The target is a TIGR03067 domain-containing protein from Betaproteobacteria.

Target sequence: MRIVACGLLLALVAGCATDSTAPSSSGASTSATASGPVSTAPADPALNGNWTPVLAELGGKEFKFGQDFRLEVKGDRYVVYGAPQGTDRGRLVFLGGDPKSFDVIGEEGPSKGKRYPVIYRMIGESTLEACYDLDGKSRPAAFITFEGTNLFRVIYKRR

Starting minibinder: MTPDEQLDHLVDMYERNVAKSGGKSEGALSLVTFAIPRFFPDFDKEFRKFERKLKKKQARRAQ

The predicted pose of the binder on its target:
């Protein structure tokens, strides 16, 4: 059972999962008065609960979920259950706006070290629509994905 | 889409991402390893299919 190392997935993850030997610059500087504009918003209580993804669009094509994934949101924390690579945990940094938005910050599991900009909207109380930029580079402009992009749109139903 | 068409689309996305990054595969692999476990029940099996499809497509272009 040691041949797992030939999988591209494991090589990618193993190459990213490394020590904390980051040398910090010397520094006893505390020059950060408000270290930049504060643009965060309070967590959105409408998102609290458990969500089943039911439809996805990735790069302009509709995909059908092949596994039972569950998104749990508690305030500014999320957990994704069901991934074979392990449980995905992290934070949501709410930014407000129109459409409402947050950033996903992965802290444990497959998304560790990733930051995704996301727009979202509630459709009634039981449906959540979200669009992610999986490149992590820009806020999606609409709930649409296009060929040639790494945009990921998901519709969730409340459990 | 059928599962086979889904894999073909992921191969296309992989190649576009490699091209956008000047030949580097890290981001392209990250995208595929995000997508496959969500859309397919057996990650290892489908990832091997993805690799075969990618290699076949690359070989056709080398002709």
């Amino acid at each position: 059972m040691r041949i797992v190392a030939c999988g591209l997935l494991l090589a990618l993850v193993a190459g990213c999962a490394t020590d904390s030997t980051a040398p910090s610059s010397s520094g006893a500087s505390t020059s950060a008065t408000a270290s930049g504009p504060v643009s965060t918003a309070p967590a959105d209580p409408a998102l609290n609960g458990n969500w089943t993804p039911v439809l996805a669009e990735l790069g302009g094509k509709e995909f059908k979920f092949g596994q039972d994934f569950r998104l749990e949101v508690k305030g500014d924390r999320y957990v994704v259950y069901g991934a074979p690579q392990g449980t995905d945990r992290g934070r949501l940094v709410f930014l407000g706006g129109d459409p409402k938005s947050f950033d996903v910050i992965g802290e444990e599991g497959p998304s560790k070290g990733k930051r995704y900009p996301v727009i979202y909207r509630m459709i009634g109380e039981s449906t959540l629509e979200a669009c992610y930029d999986l490149d992590g580079k820009s806020r999606p402009a609409a709930f649409i994905t296009f060929e040639g992009t790494n945009l990921f749109r998901v519709i969730y139903k409340r459990r | 889409m059928t599962p086979d068409e889904q894999l073909d689309h992921l191969v296309d996305m992989y190649e576009r991402n490699v091209a956008k990054s000047g030949g580097k595969s890290e981001g392209a692999l990250s995208l595929v390893t995000f997508a496959i476990p969500r859309f397919f029940p057996d990650f290892d099996k489908e990832f091997r299919k993805f690799e075969r499809k990618l290699k076949k497509k690359q070989a056709r272009r080398a002709q």

Every structure and outcome here comes from computational prediction, and no binding has been measured.

## Positions 16, 35 and 41

What does R16N/A35S/P41L do to the binder, whose R16 forms a salt bridge with target E147, while A35 grazes target L58 and P41 grazes target G66 and Q67?

The calculation strongly disfavors this variant and cannot place it reliably. Losing the salt bridge or the rigid loop proline may matter, but the three effects cannot be separated.

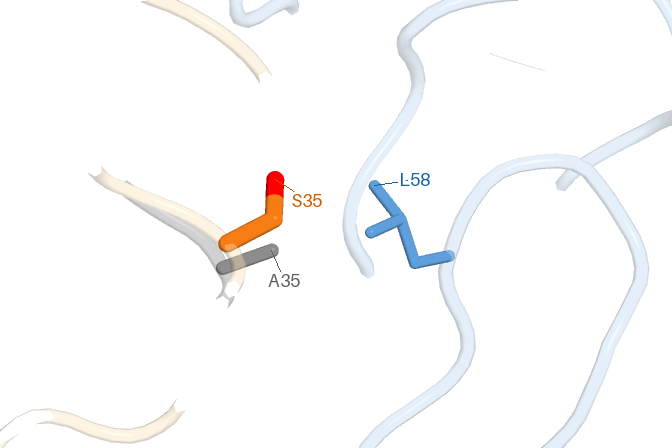
A35S near target L58, overlaid on the earlier pose, with the old side chain gray, the new one orange and target residues blue. These views use one predicted model apiece and draw its polar contacts as dashes; only those that persist from model to model count as bonds in the text.

## Positions 6, 26 and 38

Binder Q6 touches target F63 and hydrogen-bonds to the K64 backbone, E26 has no regular partner, and R38 lies against target F65 and F69. How does Q6N/E26L/R38I fare?

It is heavily disfavored. L26 finds target L12 and C16, and I38 adds target F152, but the shorter N6 loses its hydrogen bond. Binder H9 and M13 also release target G59, so the new greasy contacts may come at the expense of helix 1's fit.

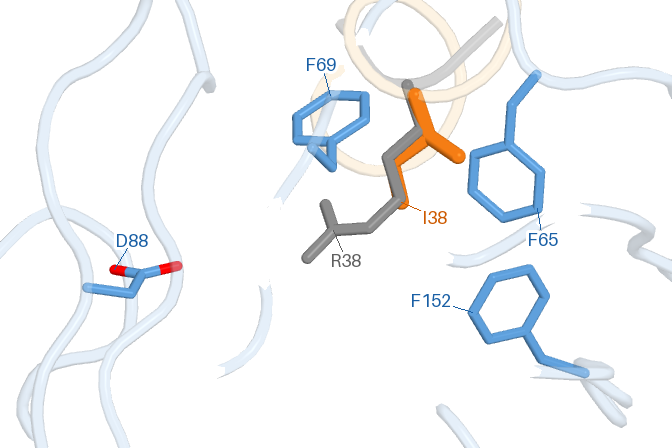
R38I with target F65, F69, D88 and F152.

## Positions 30, 40 and 47

What about S30R/F40M/F47K? Binder S30 hydrogen-bonds to target K114, the F40 backbone bonds to target Q67, and F47 makes no lasting target contact.

The calculation disfavors it by a wide margin. The binder shifts, M40 lacks the backbone bond, and R30 puts a positive charge beside target K114. Repulsion is a plausible cause, though replacing F47 could also unsettle the binder's own fold.

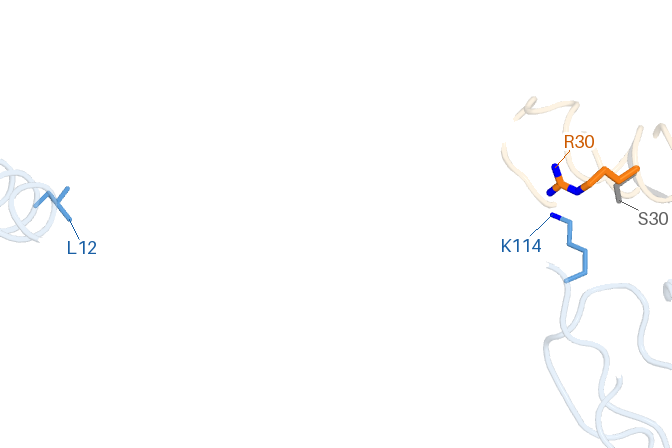
S30R with target L12 and K114.

## Positions 34, 39 and 47

In helix 2, F34 rests on target L134 and F152, and F39 nestles among target A56, F63, F65 and F152. What follows from F34I/F39W/F47L, which also changes the noncontacting F47?

This variant is strongly disfavored, with no dependable binding arrangement. Tryptophan may overfill the site of F39, but three phenylalanines change together.

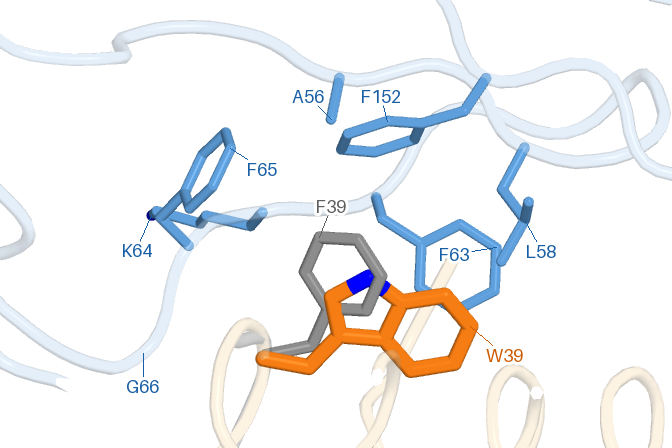
F39W, overlaid on the earlier pose, among target A56, F63, F65 and F152.

## Position 17

N17, in helix 1, hydrogen-bonds to target N150. What does N17T change?

The calculation is essentially indifferent, and the starting design remains the running best. T17 keeps the hydrogen bond while a few contacts come and go elsewhere. Either small polar side chain seems able to serve here.

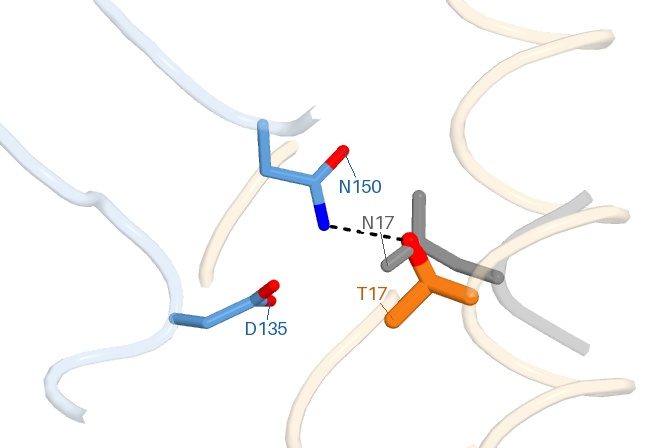
N17T with target D135 and N150.

## Positions 29, 38 and 39

Binder L29 has no consistent target contact, while R38 and F39 both lean on target F65 and neighboring aromatics. How is L29E/R38K/F39W received?

It is sharply disfavored, and its position on the target is uncertain. F39W has now appeared in two such variants, which raises suspicion of the larger ring without isolating it.

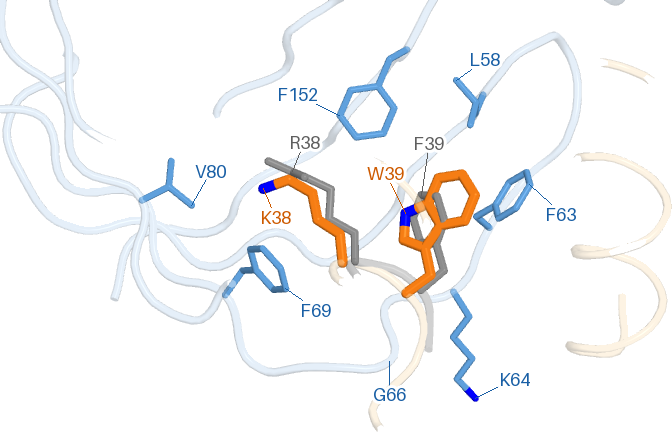
F39W and R38K, overlaid on the earlier pose, near target F63, F69 and F152.

## Leucine at 34

What happens with F34L alone, where the binder's ring touches target L134 and F152?

The substitution is plainly disfavored. L34 retains target L134 but loses F152, and binder L31 lets go of target N150. Leucine is hydrophobic, but it probably lacks the reach and flat face needed to span this patch.

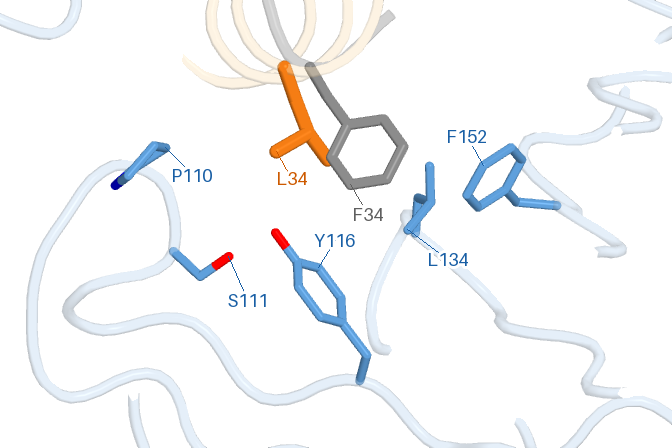
F34L with target Y116, L134 and F152.

## Position 13

M13 lies over target L58 and G59 from helix 1. What is the effect of M13A?

The calculation strongly disfavors it and finds no trustworthy placement. Alanine suits a helix, so the likelier problem is the space left when the long nonpolar side chain goes.

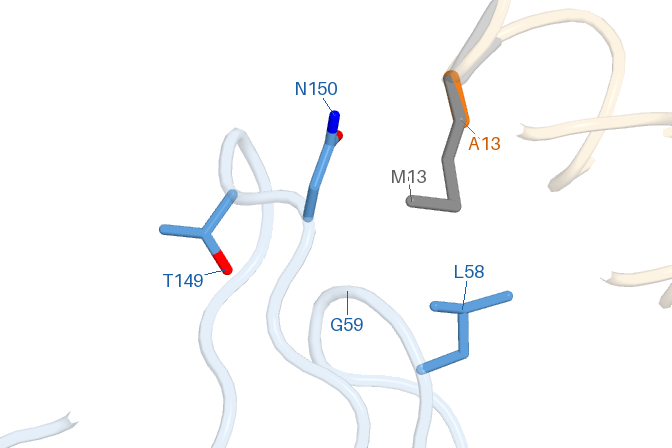
M13A, overlaid on the earlier pose, with target L58, G59, T149 and N150.

## Isoleucine at 34

How does F34I do by itself, replacing the ring that meets target L134 and F152?

It is clearly disfavored. The binder moves, and I34 leaves both partners for target P110 and S111, although binder R38 gains a salt bridge with target D88. As with leucine, a smaller aliphatic group seems unable to stand in for the ring.

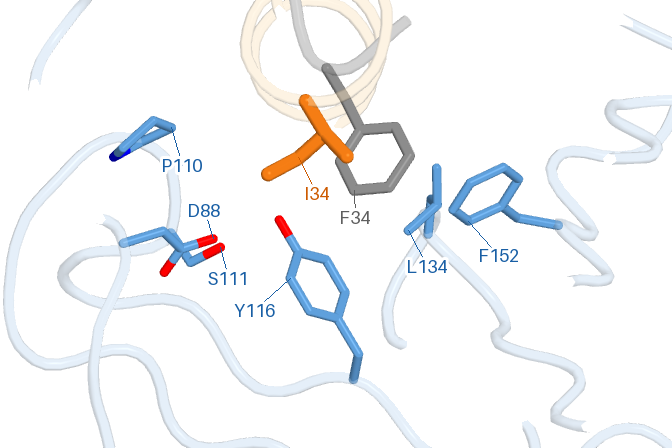
F34I with target P110, S111, L134 and F152.

## Position 37

P37, in helix 2, touches target P84 and Q85, and its backbone bonds to target Q67. What does P37W bring?

This variant is favored by the calculation and becomes the running best. W37 keeps the backbone bond and spreads across target V80, A83, Q85, T87, D88 and P110. Binder R38 now pairs with target D88, and F34 reaches target Y116, while a few other contacts lapse. The broad indole probably covers surface that proline left open.

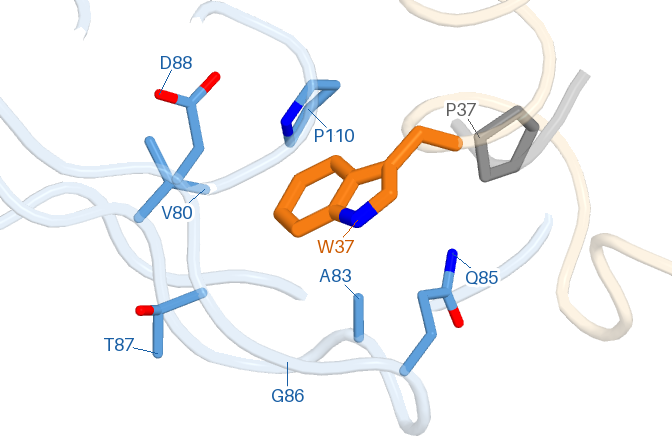
P37W with target V80, Q85, T87, D88 and P110.

## Position 16

With W37 carried forward, binder R16 sits against target G148. What comes of R16P?

It is disfavored by a large margin, and the complex can no longer be modelled with confidence. Proline lacks the backbone NH that a helix needs, so it may distort helix 1 as well as remove the contact.

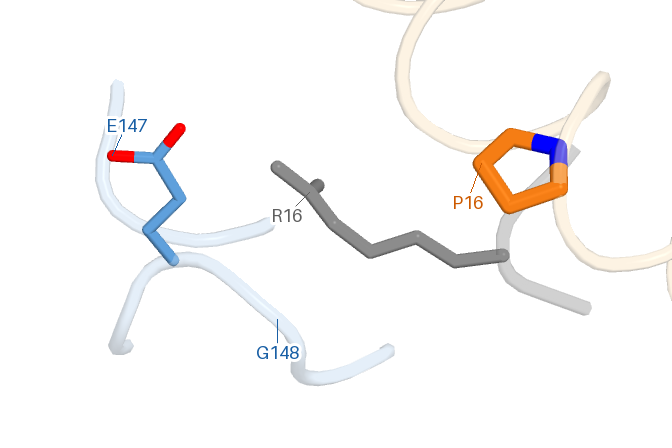
R16P, overlaid on the earlier pose, near target E147 and G148.

## Positions 34, 37 and 40

Binder F34 now touches target Y116, L134 and F152, W37 covers the surface from target V80 to P110, and F40 skims target G66 and Q67. Where does F34W/W37P/F40I land?

The calculation strongly disfavors it. P37 returns to just target P84 and Q85, W34 holds target L134 and F152 without Y116, and I40 stays peripheral. Giving up W37 likely costs something, so this is no separate verdict on W34.

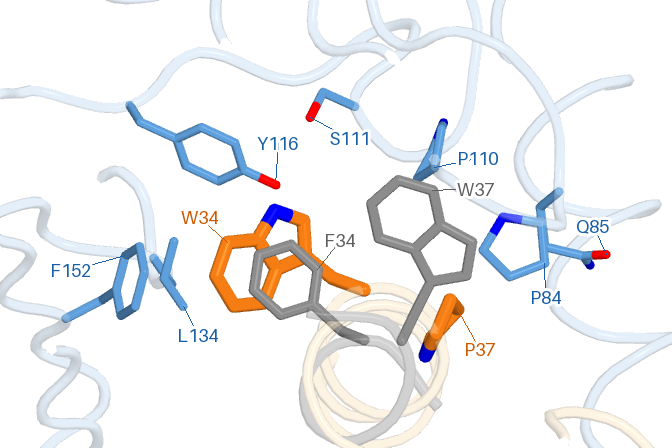
W37P and F34W with target P84, Q85, L134 and F152.

## Positions 38, 40 and 41

What does R38H/F40Q/P41S do, given that binder R38 pairs with target D88, F40 brushes target G66 and Q67, and P41 rests on G66?

The variant is plainly disfavored. H38 touches target F69 but forms no salt bridge, and Q40 and S41 make only glancing contact. The shorter, mostly neutral histidine may be responsible, as may a looser loop.

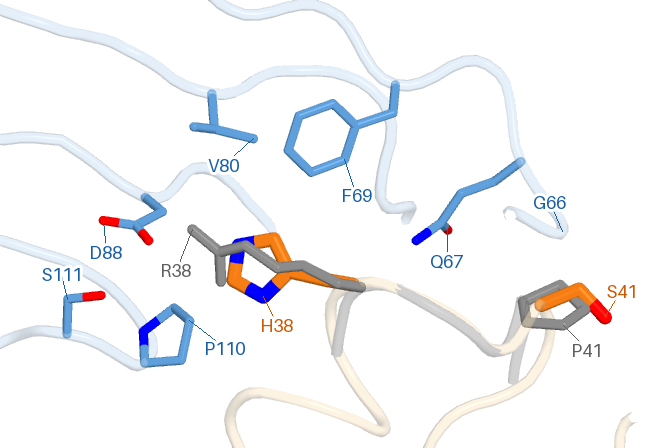
R38H and P41S with target G66, Q67, F69 and D88.

## Positions 16, 17 and 34

Binder R16 meets target G148, N17 bonds to target N150, and F34 lies on target Y116, L134 and F152. How does R16Q/N17E/F34Y compare?

It is heavily disfavored. Y34 keeps the ring's contacts and adds target P110, but Q16 hardly reaches G148. E17 still bonds to N150 while placing a negative charge near target D135. That repulsion could contribute, although no substitution is isolated.

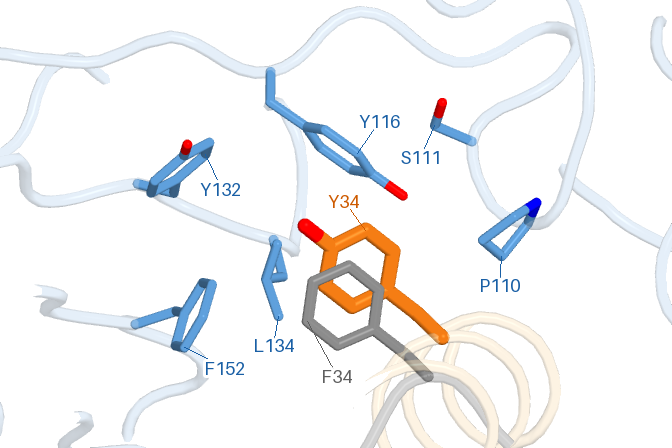
F34Y with target P110, Y116, L134 and F152.

## Position 39

What about F39E, at the binder residue surrounded by target A56, F63, F65 and F152?

The calculation disfavors it strongly and settles on no reliable complex. Glutamate removes the aromatic contacts and would have to shed water to enter a nonpolar pocket, which probably explains the result.

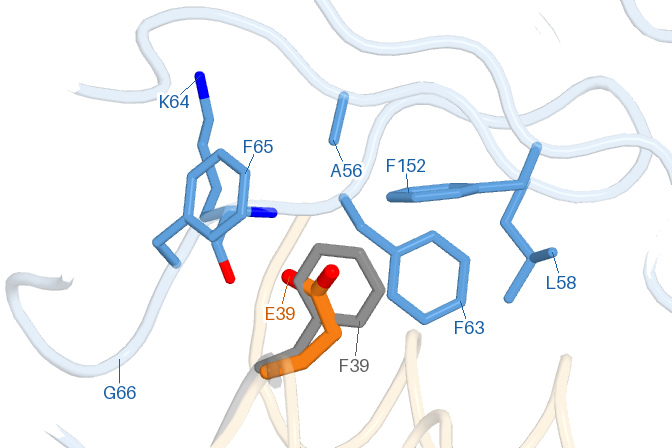
F39E, overlaid on the earlier pose, among target A56, F63, F65 and F152.

## Positions 28, 30 and 34

In helix 2, A28 has no steady partner, S30 bonds to target K114, and F34 contacts target Y116, L134 and F152. What results from A28G/S30D/F34W?

The calculation favors this variant, making it the running best, with W37 retained. D30 forms a salt bridge with target K114. W34 keeps all three contacts and adds a hydrogen bond to target S111, while G28 stays off the interface. Charge pairing and the larger ring may both help, but the credit cannot be divided.

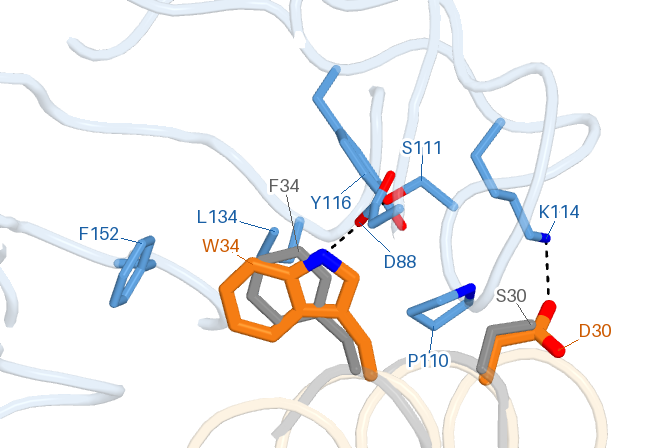
F34W and S30D with target S111, K114, Y116, L134 and F152.

## Positions 9, 31 and 35

Binder H9 bonds to the backbone of target L58 and G59 and touches K61 and F63. Binder L31 rests on target L134 and N150, and A35 just reaches target L58. What does H9L/L31Q/A35L yield?

It is strongly disfavored. L9 keeps nonpolar contacts but loses both hydrogen bonds. Q31 bonds to target D135 and the L134 backbone, and L35 reaches target L58, F63, L134 and F152. These gains do not explain the outcome, which may reflect the lost histidine bonds or crowding by L35.

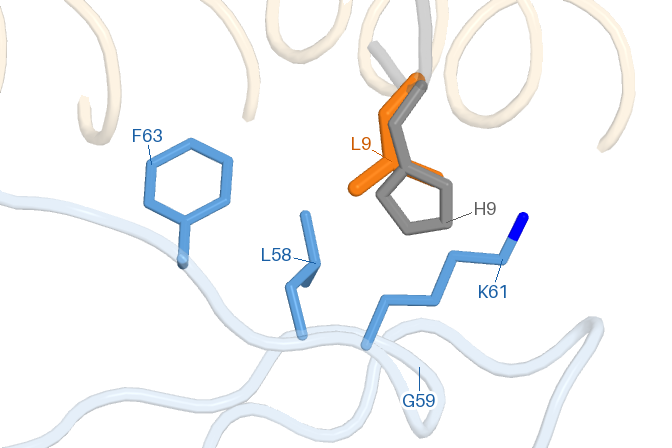
H9L with target L58, G59, K61 and F63.

## What the target asks of a binder

The best design overall carries A28G/S30D/F34W/P37W. It is strongly favored over the start, and its interface is predicted with confidence.

Final minibinder: MTPDEQLDHLVDMYERNVAKSGGKSEGGLDLVTWAIWRFFPDFDKEFRKFERKLKKKQARRAQ

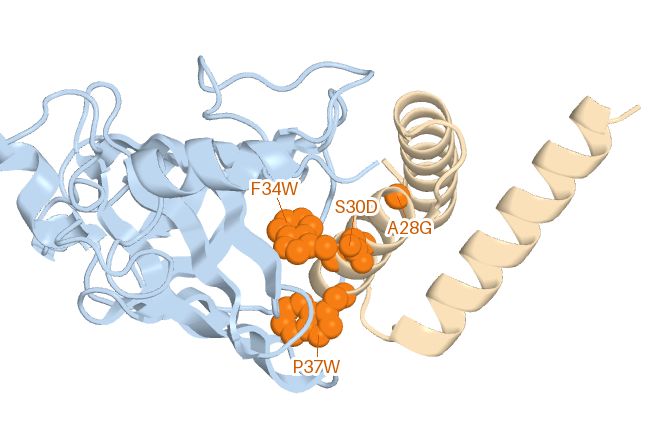
The final complex, with the target pale blue, the binder pale orange and side chains that differ from the start as orange spheres.

The predictions favor three aromatic anchors on binder helix 2. F39 fills the pocket of target A56, F63, F65 and F152. A large ring at 34 spans target Y116, L134 and F152, and W37 covers the surface around target V80, T87 and P110. On helix 1, they favor the long nonpolar M13 over target L58 and G59, and accept asparagine or threonine at 17 facing target N150.

With less certainty, because these positions changed only in groups, they favor H9 bonded to the target backbone, D30 opposite target K114 and R38 opposite target D88.

They argue against shrinking binder positions 13 or 34, glutamate at 39 and proline at 16. More tentatively, they also argue against tryptophan at 39 and like charges beside target K114 or D135.